# Reading an Interface on Cytidylate Kinase, One Change at a Time

The target is cytidylate kinase from the archaeon Euryarchaeota archaeon, an enzyme that moves a phosphate group onto cytidine monophosphate. The binder is a minibinder of 68 residues.

Target sequence: MLRLTVSGPPGSGTSTLVKGLCHNTGWKSANGGNIFRDHAKKRGLTVEEFSSLCRENLDVDRALDVALKSLMMDQSGPEIVESRLSGWWAEGLSIDIPRLHISTTLEERGKRLMRRDGGSYEDNLDRATRRHIDDSHRYMELYGIDLNDMSPYTHIIEADDMGESEVLEMVLKILGVRF

Starting design: SEEDEYTEEDEEKLEDIFERVARSGGDVSFIDEEELEEIERKARNSGQYEAFLLIVILLAPLIAAKRQ

In silico complex, binder last:
């Protein structure tokens, strides 16, 4: 049964937070943002071909969001859904749970992406900027959603000056989970 | 329940399906749709959400598109 949604821009630390939550609770999560990357990491070889097929021949964004909503409504589904729009979906479905947004500045996301993926700060900042612009245009076109609109979220966590452990501890407290 | 768990055999079948679809550039005509639906259901019910999502995002739309 869904207990939490986690959203944030790339490089905001949402995946690390969710992994920590699952470790501390035994909960399961579904992640809409990294599905092909995680599959490729496990297998090593075929994901560029799969990603190409999806982008060229399919409306992957719409199909993914339909599938995530189906999991959110499933009583036997994951306790956590992590995706850019999962808070919007949970609010629209009238699911009365915490809907978190992990907010970071673009500059801080550039630094975090550099630490995670390597490469220069300038390249990571440019990449993060382009991704933000592309995501903003895509979701406005698809759904009329402004990514700067925080209205669906119950908790906005300003994480620029917070370490991974601090964010995790704050969220465990929000959920009422014992330390 | 009975044998509704997502097994290693199911994962191997699914991986073979993905590999064949990728090699052929999207040919899904070889897929037994009933078998795939069973794998999908088992993945969802066992909490194998990556497998479930990959099936519904990639394979199901490709199969539906072949009817065009």
């Amino acid at each position: 049964m869904l207990r939490l949604t986690v959203s944030g821009p790339p490089g905001s630390g949402t995946s690390t937070l969710v992994k920590g939550l699952c470790h501390n609770t035994g909960w399961k999560s579904a992640n809409g943002g990294n599905i092909f990357r995680d599959h490729a990491k496990k297998r090593g070889l075929t994901v560029e071909e799969f990603s190409s097929l999806c982008r060229e021949n399919l409306d992957v964004d719409r199909a993914l969001d339909v599938a995530l909503k189906s999991l959110m409504m499933d009583q036997s589904g994951p306790e956590i859904v992590e995706s850019r729009l999962s808070g919007w979906w949970a609010e629209g479905l009238s699911i009365d749970i915490p809907r978190l947004h992990i907010s970071t500045t673009l500059e801080e996301r550039g630094k975090r992406l550099m630490r995670r993926d390597g490469g220069s700060y300038e390249d990571n900042l440019d990449r993060a900027t382009r991704r933000h612009i592309d995501d903003s245009h895509r979701y406005m076109e698809l759904y009329g959603i402004d990514l700067n609109d925080m209205s669906p979220y119950t908790h906005i966590i300003e994480a620029d000056d917070m370490g991974e452990s601090e964010v995790l501890e704050m969220v465990l407290k929000i959920l009422g989970v014992r330390f | 329940s009975e044998e509704d768990e997502y097994t290693e055999e199911d994962e191997e079948k699914l991986e073979d399906i993905f590999e064949r679809v990728a090699r052929s550039g999207g040919d899904v005509s070889f897929i037994d749709e009933e078998e795939l639906e069973e794998i999908e259901r088992k993945a969802r019910n066992s909490g194998q959400y990556e497998a479930f999502l990959l099936i519904v995002i990639l394979l199901a739309p490709l199969i539906a598109a072949k009817r065009q």

## How the starting design sits

The binder is built from three helices. Helix 3 carries most of the greasy contact. Its L53, L54, I57 and L58 lie against a nonpolar stretch of the target that includes I35, F36, F50, L64 and L68, while F52 and Y49 reach L71. Y49 also covers the target's K28, A30, G77 and P78.

The other two helices add charge and polarity. On helix 1, E11 and E15 pair with the target's R43, and F18 rests on its F50. On helix 2, R44 forms a salt bridge with D74 and hydrogen bonds with S70, and the backbone of S46 hydrogen-bonds to K28.

All of this is computed: the structures are models, and each verdict on binding comes from a structure predictor's own scoring of the interface, with no lab measurement behind it. Each variant below starts from the best design so far and is compared with it.

## Helix 3 over the target's nonpolar patch

The change L53M falls in the middle of helix 3, where the binder's leucine sits on the target's I35 and L68. Predicted binding is weaker, so L53 stays. The methionine actually touches more of the target, adding L64, A67 and L71 while keeping I35 and L68. The contacts don't explain the drop, and they show that a longer contact list is no guarantee of a better prediction.

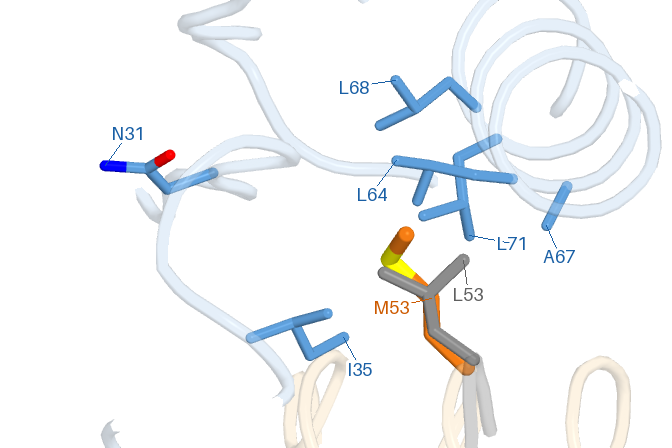
Close-up of L53M, with the old side chain gray, the new one orange and target residues including I35, L64 and L68 in blue. Throughout, dashed lines are the polar contacts of just the one model drawn; the description keeps to bonds found in a majority of the models.

The next variant pairs E50L with L62D, both on helix 3. Before the change, E50 only grazes the target's I35, and L62 only grazes its L58. Predicted binding is much weaker, and neither change is kept. The model doesn't settle on a placement for either new side chain, so there are no new contacts to read. Putting a charged aspartate near a leucine is a plausible cost, but the two changes can't be told apart here.

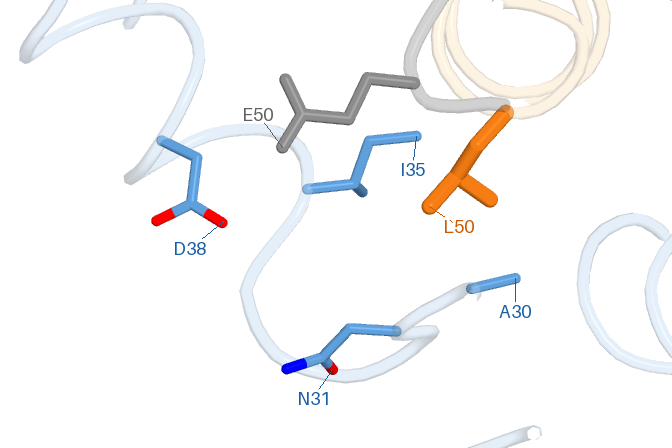
Close-up of E50L, laid onto the earlier design's pose, with the target's A30, N31, I35 and D38.

A22F and L53Y come together next. A22, on helix 1, has only slight contact with the target's L53, while the binder's own L53 still sits on I35 and L68. The prediction is again much weaker, and the best design so far is unchanged. Both new rings find partners: F22 rests on the target's L45 and L53, and Y53 spreads over G32, I35, A67, L68 and L71, among others. Meanwhile, E11 and E15 lose their contacts with R43. Perhaps the bulkier side chains push helix 1 away from that arginine, though the pair doesn't show which one matters.

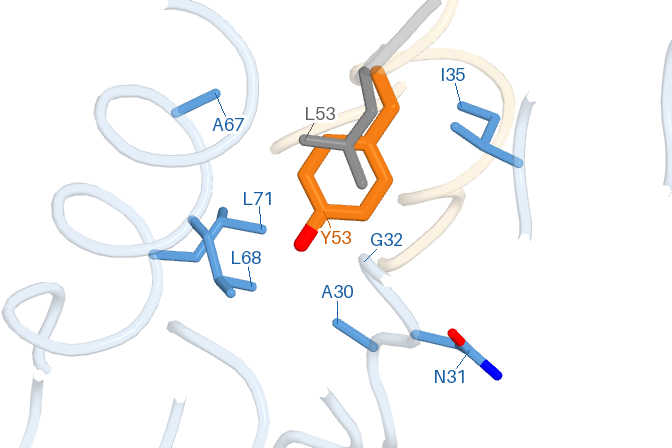
Close-up of L53Y, with target residues including I35, A67, L68 and L71.

## Helix 2 and the loop before it

S46D changes a residue on helix 2 whose backbone, not its side chain, hydrogen-bonds to the target's K28. This time predicted binding is stronger, and S46D is carried forward. The backbone hydrogen bond remains, the aspartate side chain gains no listed partner, and the contacts of E11 and E15 with R43 disappear. Nothing in the contacts accounts for the gain.

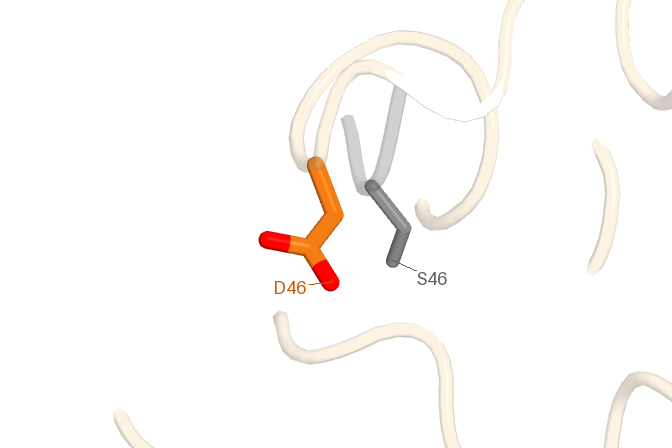
Close-up of S46D, where no target residue is close enough to be drawn.

G25M lies in the loop between helices 1 and 2, where the glycine just brushes the target's L53. Predicted binding becomes much weaker, and G25 stays. The methionine has no reliable placement in the model. Glycine is the smallest and most flexible residue, so a likely reason is that this turn has little room for a side chain.

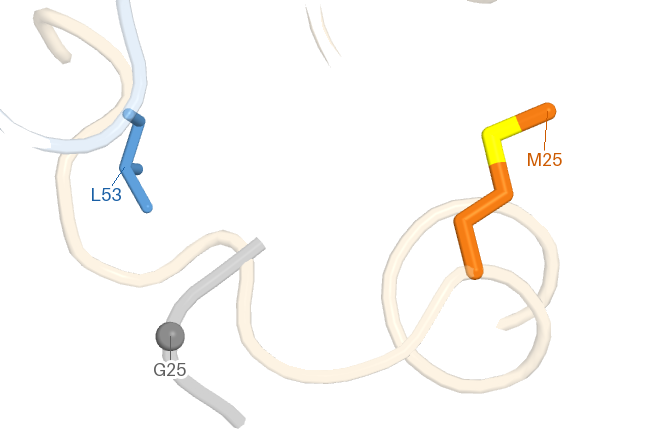
Close-up of G25M, laid onto the earlier design's pose, with the target's L53.

R44H and A65Q are combined in the following variant. R44, on helix 2, is well connected: it hydrogen-bonds to S70 through both that residue's side chain and its backbone, rests on S70 and L71, and forms a salt bridge with D74. A65, on helix 3, makes only faint contact with the target's R55. The outcome is weaker predicted binding, and both original residues remain. H44 keeps a hydrogen bond to D74 but loses S70 and L71, while Q65 finds no lasting partner. Helix 1 regains contacts with K42, R43 and F50, which evidently doesn't make up the difference. The shorter histidine may simply reach less of the target, but A65Q could also contribute.

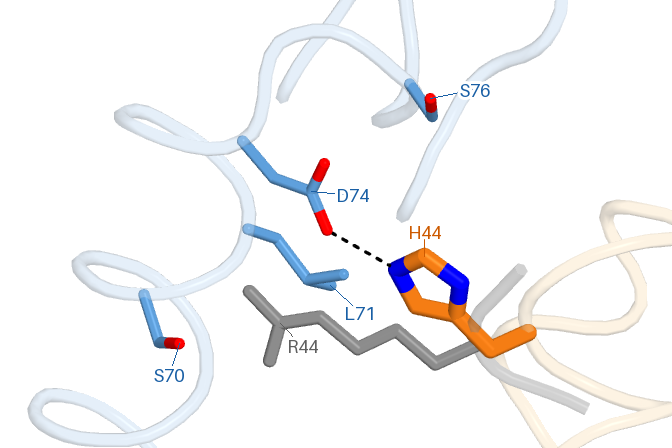
Close-up of R44H, with the target's S70, L71, D74 and S76.

## Helix 3 from L71 to the target's F50

Two helix 3 residues change in F52K plus L62M. F52 lies against the target's L71, and L62 against its L53. Predicted binding is much weaker, so both stay as they were. K52 has no stable contact, whereas M62 keeps the target's L53 and adds C54. Nearby, R44 loses its hydrogen bonds to S70 and its contact with L71. Replacing a greasy ring with a charged lysine beside a leucine is a likely problem, but L62M came with it.

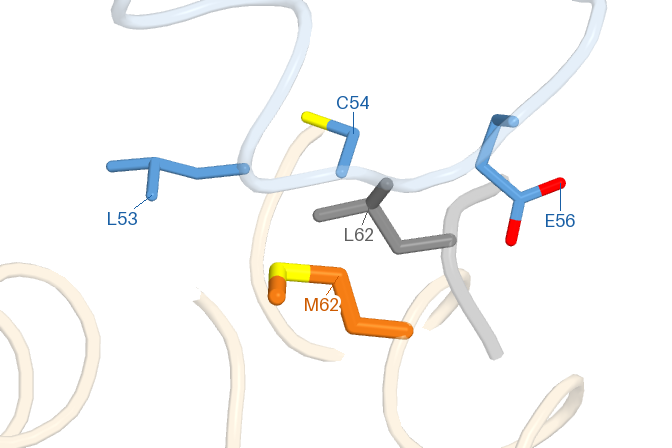
Close-up of L62M, with the target's L53, C54 and E56.

R44K and P61L link helix 2 to the far part of helix 3. R44 has the same S70, L71 and D74 contacts as before, while P61 has no lasting contact with the target. Predicted binding is stronger, and both changes join S46D in the best design so far. K44 keeps a hydrogen bond to S70 and its contact with L71, but gives up the salt bridge with D74. L61 now rests on the target's F50, L53, C54 and V60, and the whole binder shifts slightly in its pose. The new nonpolar contact from leucine is a reasonable source of the gain, though the pair leaves the credit shared.

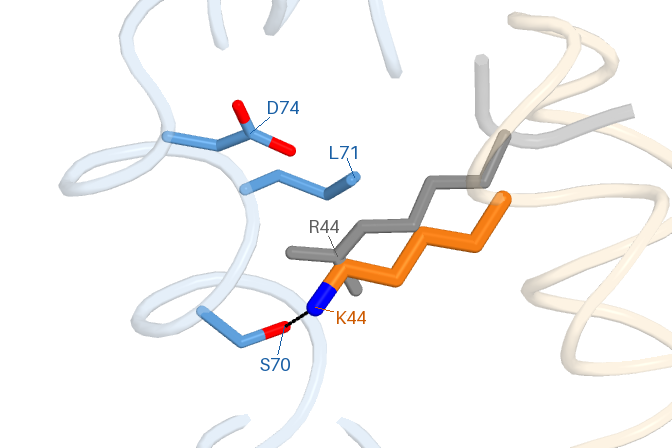
Close-up of R44K, with the target's S70, L71 and D74.

Next come G25V, in the loop, and Y49R, at the start of helix 3. The glycine grazes the target's E49 and F50. The tyrosine does much more, covering K28, A30, L71, G77 and P78 and hydrogen-bonding to the backbone of S76. Predicted binding is much weaker, and neither change is kept. Neither new residue has a dependable position. Arginine lacks tyrosine's aromatic ring and brings a positive charge close to K28, which may hurt, but G25V may be just as costly.

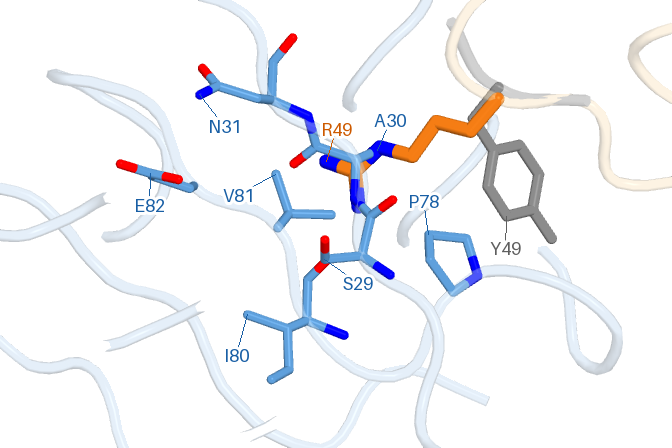
Close-up of Y49R, laid onto the earlier design's pose, with target residues including A30, N31 and P78.

## The acid facing H39 and K42

In the best design so far, E50 on helix 3 hydrogen-bonds to the target's H39 and forms a salt bridge with K42. E50Q replaces it with a neutral side chain of nearly the same size. Predicted binding is much weaker, and E50 stays. The model gives Q50 no trustworthy placement. Since size barely changes, the lost negative charge is the likely reason.

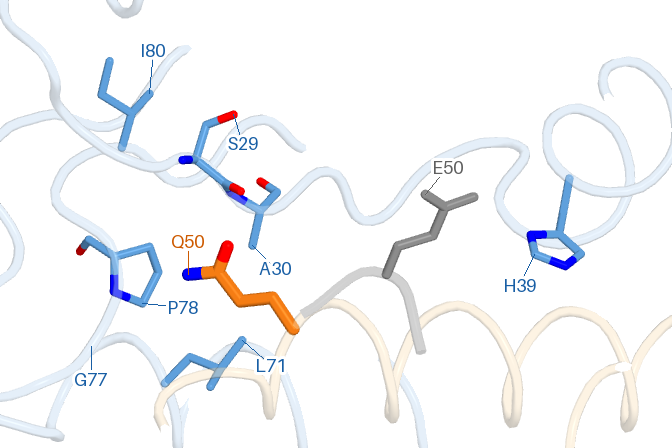
Close-up of E50Q, laid onto the earlier design's pose, with target residues including H39, L71 and P78.

The same E50Q appears again alongside D46K. D46, on helix 2, has no lasting contact with the target, while E50 still holds H39 and K42. Once more, predicted binding is much weaker, and the best design so far stands. Neither new side chain finds a steady partner, the pose moves, and F18, I57 and L61 each lose a contact. E50Q alone was already this costly, so the missing acid probably explains much of the result.

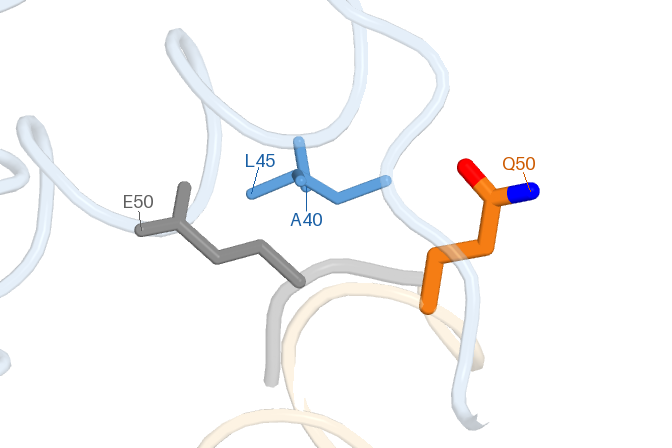
Close-up of E50Q in the variant that also carries D46K, with the old binder laid onto the new pose and the target's A40 and L45.

D46K also appears by itself, replacing an acid that touches nothing on the target with a base. Predicted binding is about the same, and D46 is retained. K46 has no steady contact either. The side chain's charge seems to matter little here, which also points to E50Q as the costly half of the previous pair.

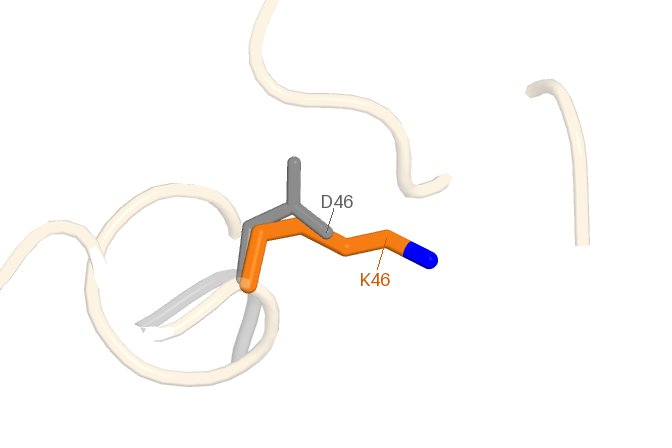
Close-up of D46K, where no target residue is close enough to be drawn.

E50Y and F52H replace two neighbours on helix 3: the acid that holds H39 and K42, and the phenylalanine resting on the target's A67 and L71. The result is much weaker predicted binding, and both originals stay. The model is unsure where either new side chain goes. Tyrosine can't supply the negative charge that E50 offers K42, a likely part of the loss, while the share due to F52H remains unknown.

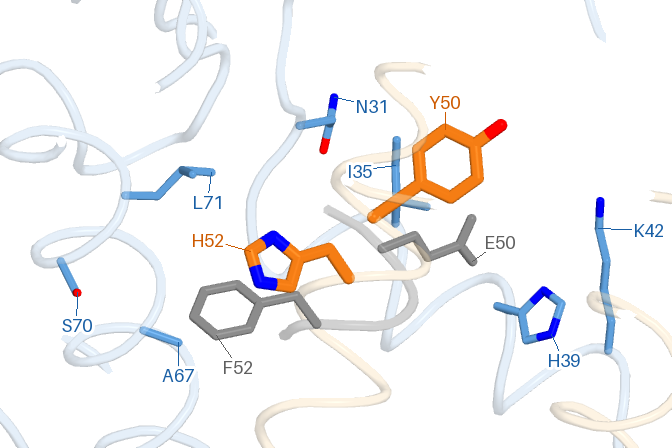
Close-up of E50Y and F52H, with target residues including I35, H39, K42 and L71.

## Helix 1 and the loop along R43 and L45

A22D puts an acid on helix 1 where a small alanine lightly touches the target's L45, T46 and V47. Predicted binding is much weaker, and A22 stays. D22 makes no lasting contact, F18 loses A40 and L45, and E50 loses its hydrogen bond to H39. A charged group is probably a poor match for the nonpolar L45 and V47.

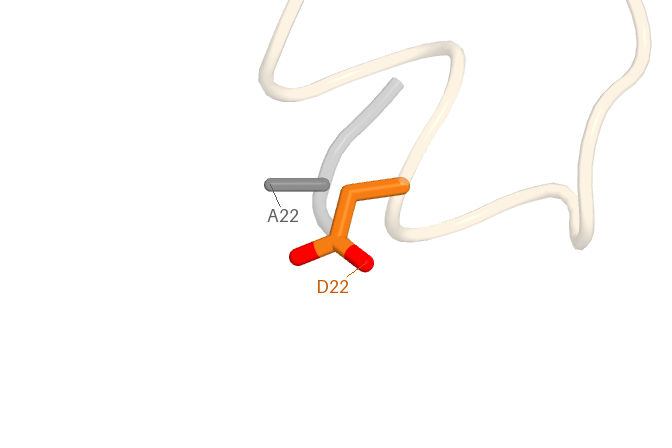
Close-up of A22D, with the old binder laid onto the new pose and no target residue close enough to be drawn.

E15T and G26F come as a pair. E15, on helix 1, hydrogen-bonds to H39 and both rests on and forms a salt bridge with R43. G26, in the loop, only skims the target's F50 and L53. Predicted binding is weaker, and neither change is adopted. T15 still touches and hydrogen-bonds to R43, but the salt bridge is gone. F26 gains broad contact with F36, V47, E49, F50 and L53. Losing the acid's charge beside R43 may outweigh that gain, though the pair can't prove it.

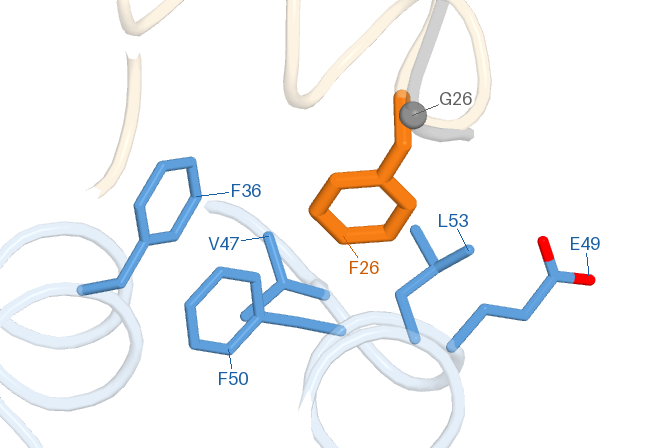
Close-up of G26F, with the target's F36, V47, E49, F50 and L53.

F18L trades an aromatic ring on helix 1 for a smaller nonpolar side chain. F18 rests on the target's F36, H39, A40, R43 and L45. Predicted binding is about the same, and F18 stays. L18 keeps F36 and H39, while A22 picks up contact with L45. A nonpolar side chain of either shape seems to serve here.

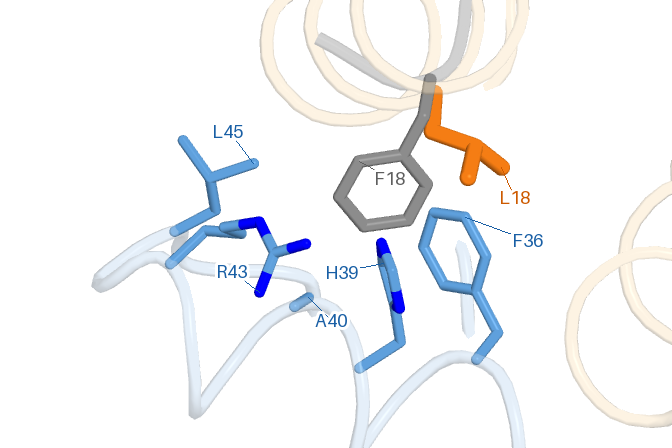
Close-up of F18L, with the target's F36, H39, A40, R43 and L45.

## The design that results

The overall best design carries three changes from the start: S46D, R44K and P61L. Its predicted binding is much stronger than the starting design's, and the model is confident about the interface.

Final design: SEEDEYTEEDEEKLEDIFERVARSGGDVSFIDEEELEEIERKAKNDGQYEAFLLIVILLALLIAAKRQ

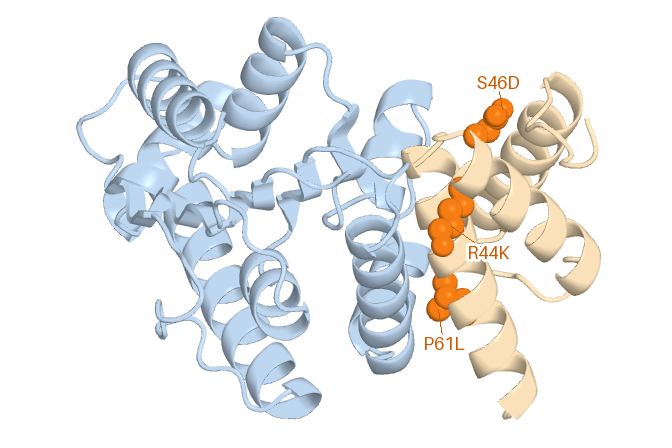
The whole final complex, with the target pale blue, the binder pale orange and the side chains that differ from the start shown as orange spheres.

## What this target wants from a binder

The predictions favor a nonpolar helix 3 laid across the target's I35, F36, F50, L64 and L71. Leucine at 53 fares better than methionine, and tyrosine there did poorly alongside A22F. Leucine at 61 is promising for reaching F50, L53, C54 and V60, although it arrived with R44K. Phenylalanine at 52 and tyrosine at 49 look worth keeping, but their replacements always came with other changes.

The clearest polar lesson is at position 50, where the predictions favor a glutamate facing H39 and K42. Even neutral glutamine, close in size, is costly. An acid at 15 suits R43 in the same way, with less certainty. At 44, lysine can hold S70 and L71, and histidine looks less suitable, though both came in pairs.

Small residues matter at the edges. The predictions favor glycine at 25 and alanine at 22, and they speak against an acid at 22. Position 18 accepts phenylalanine or leucine. Position 46 is more puzzling: aspartate improves on serine and lysine matches aspartate, yet no side-chain contact explains either result.

The broadest caution is that added contacts did not reliably bring stronger predicted binding. What the predictions reward here is nonpolar surface over the greasy patch, acids opposite the target's basic residues, and little bulk where the binder turns.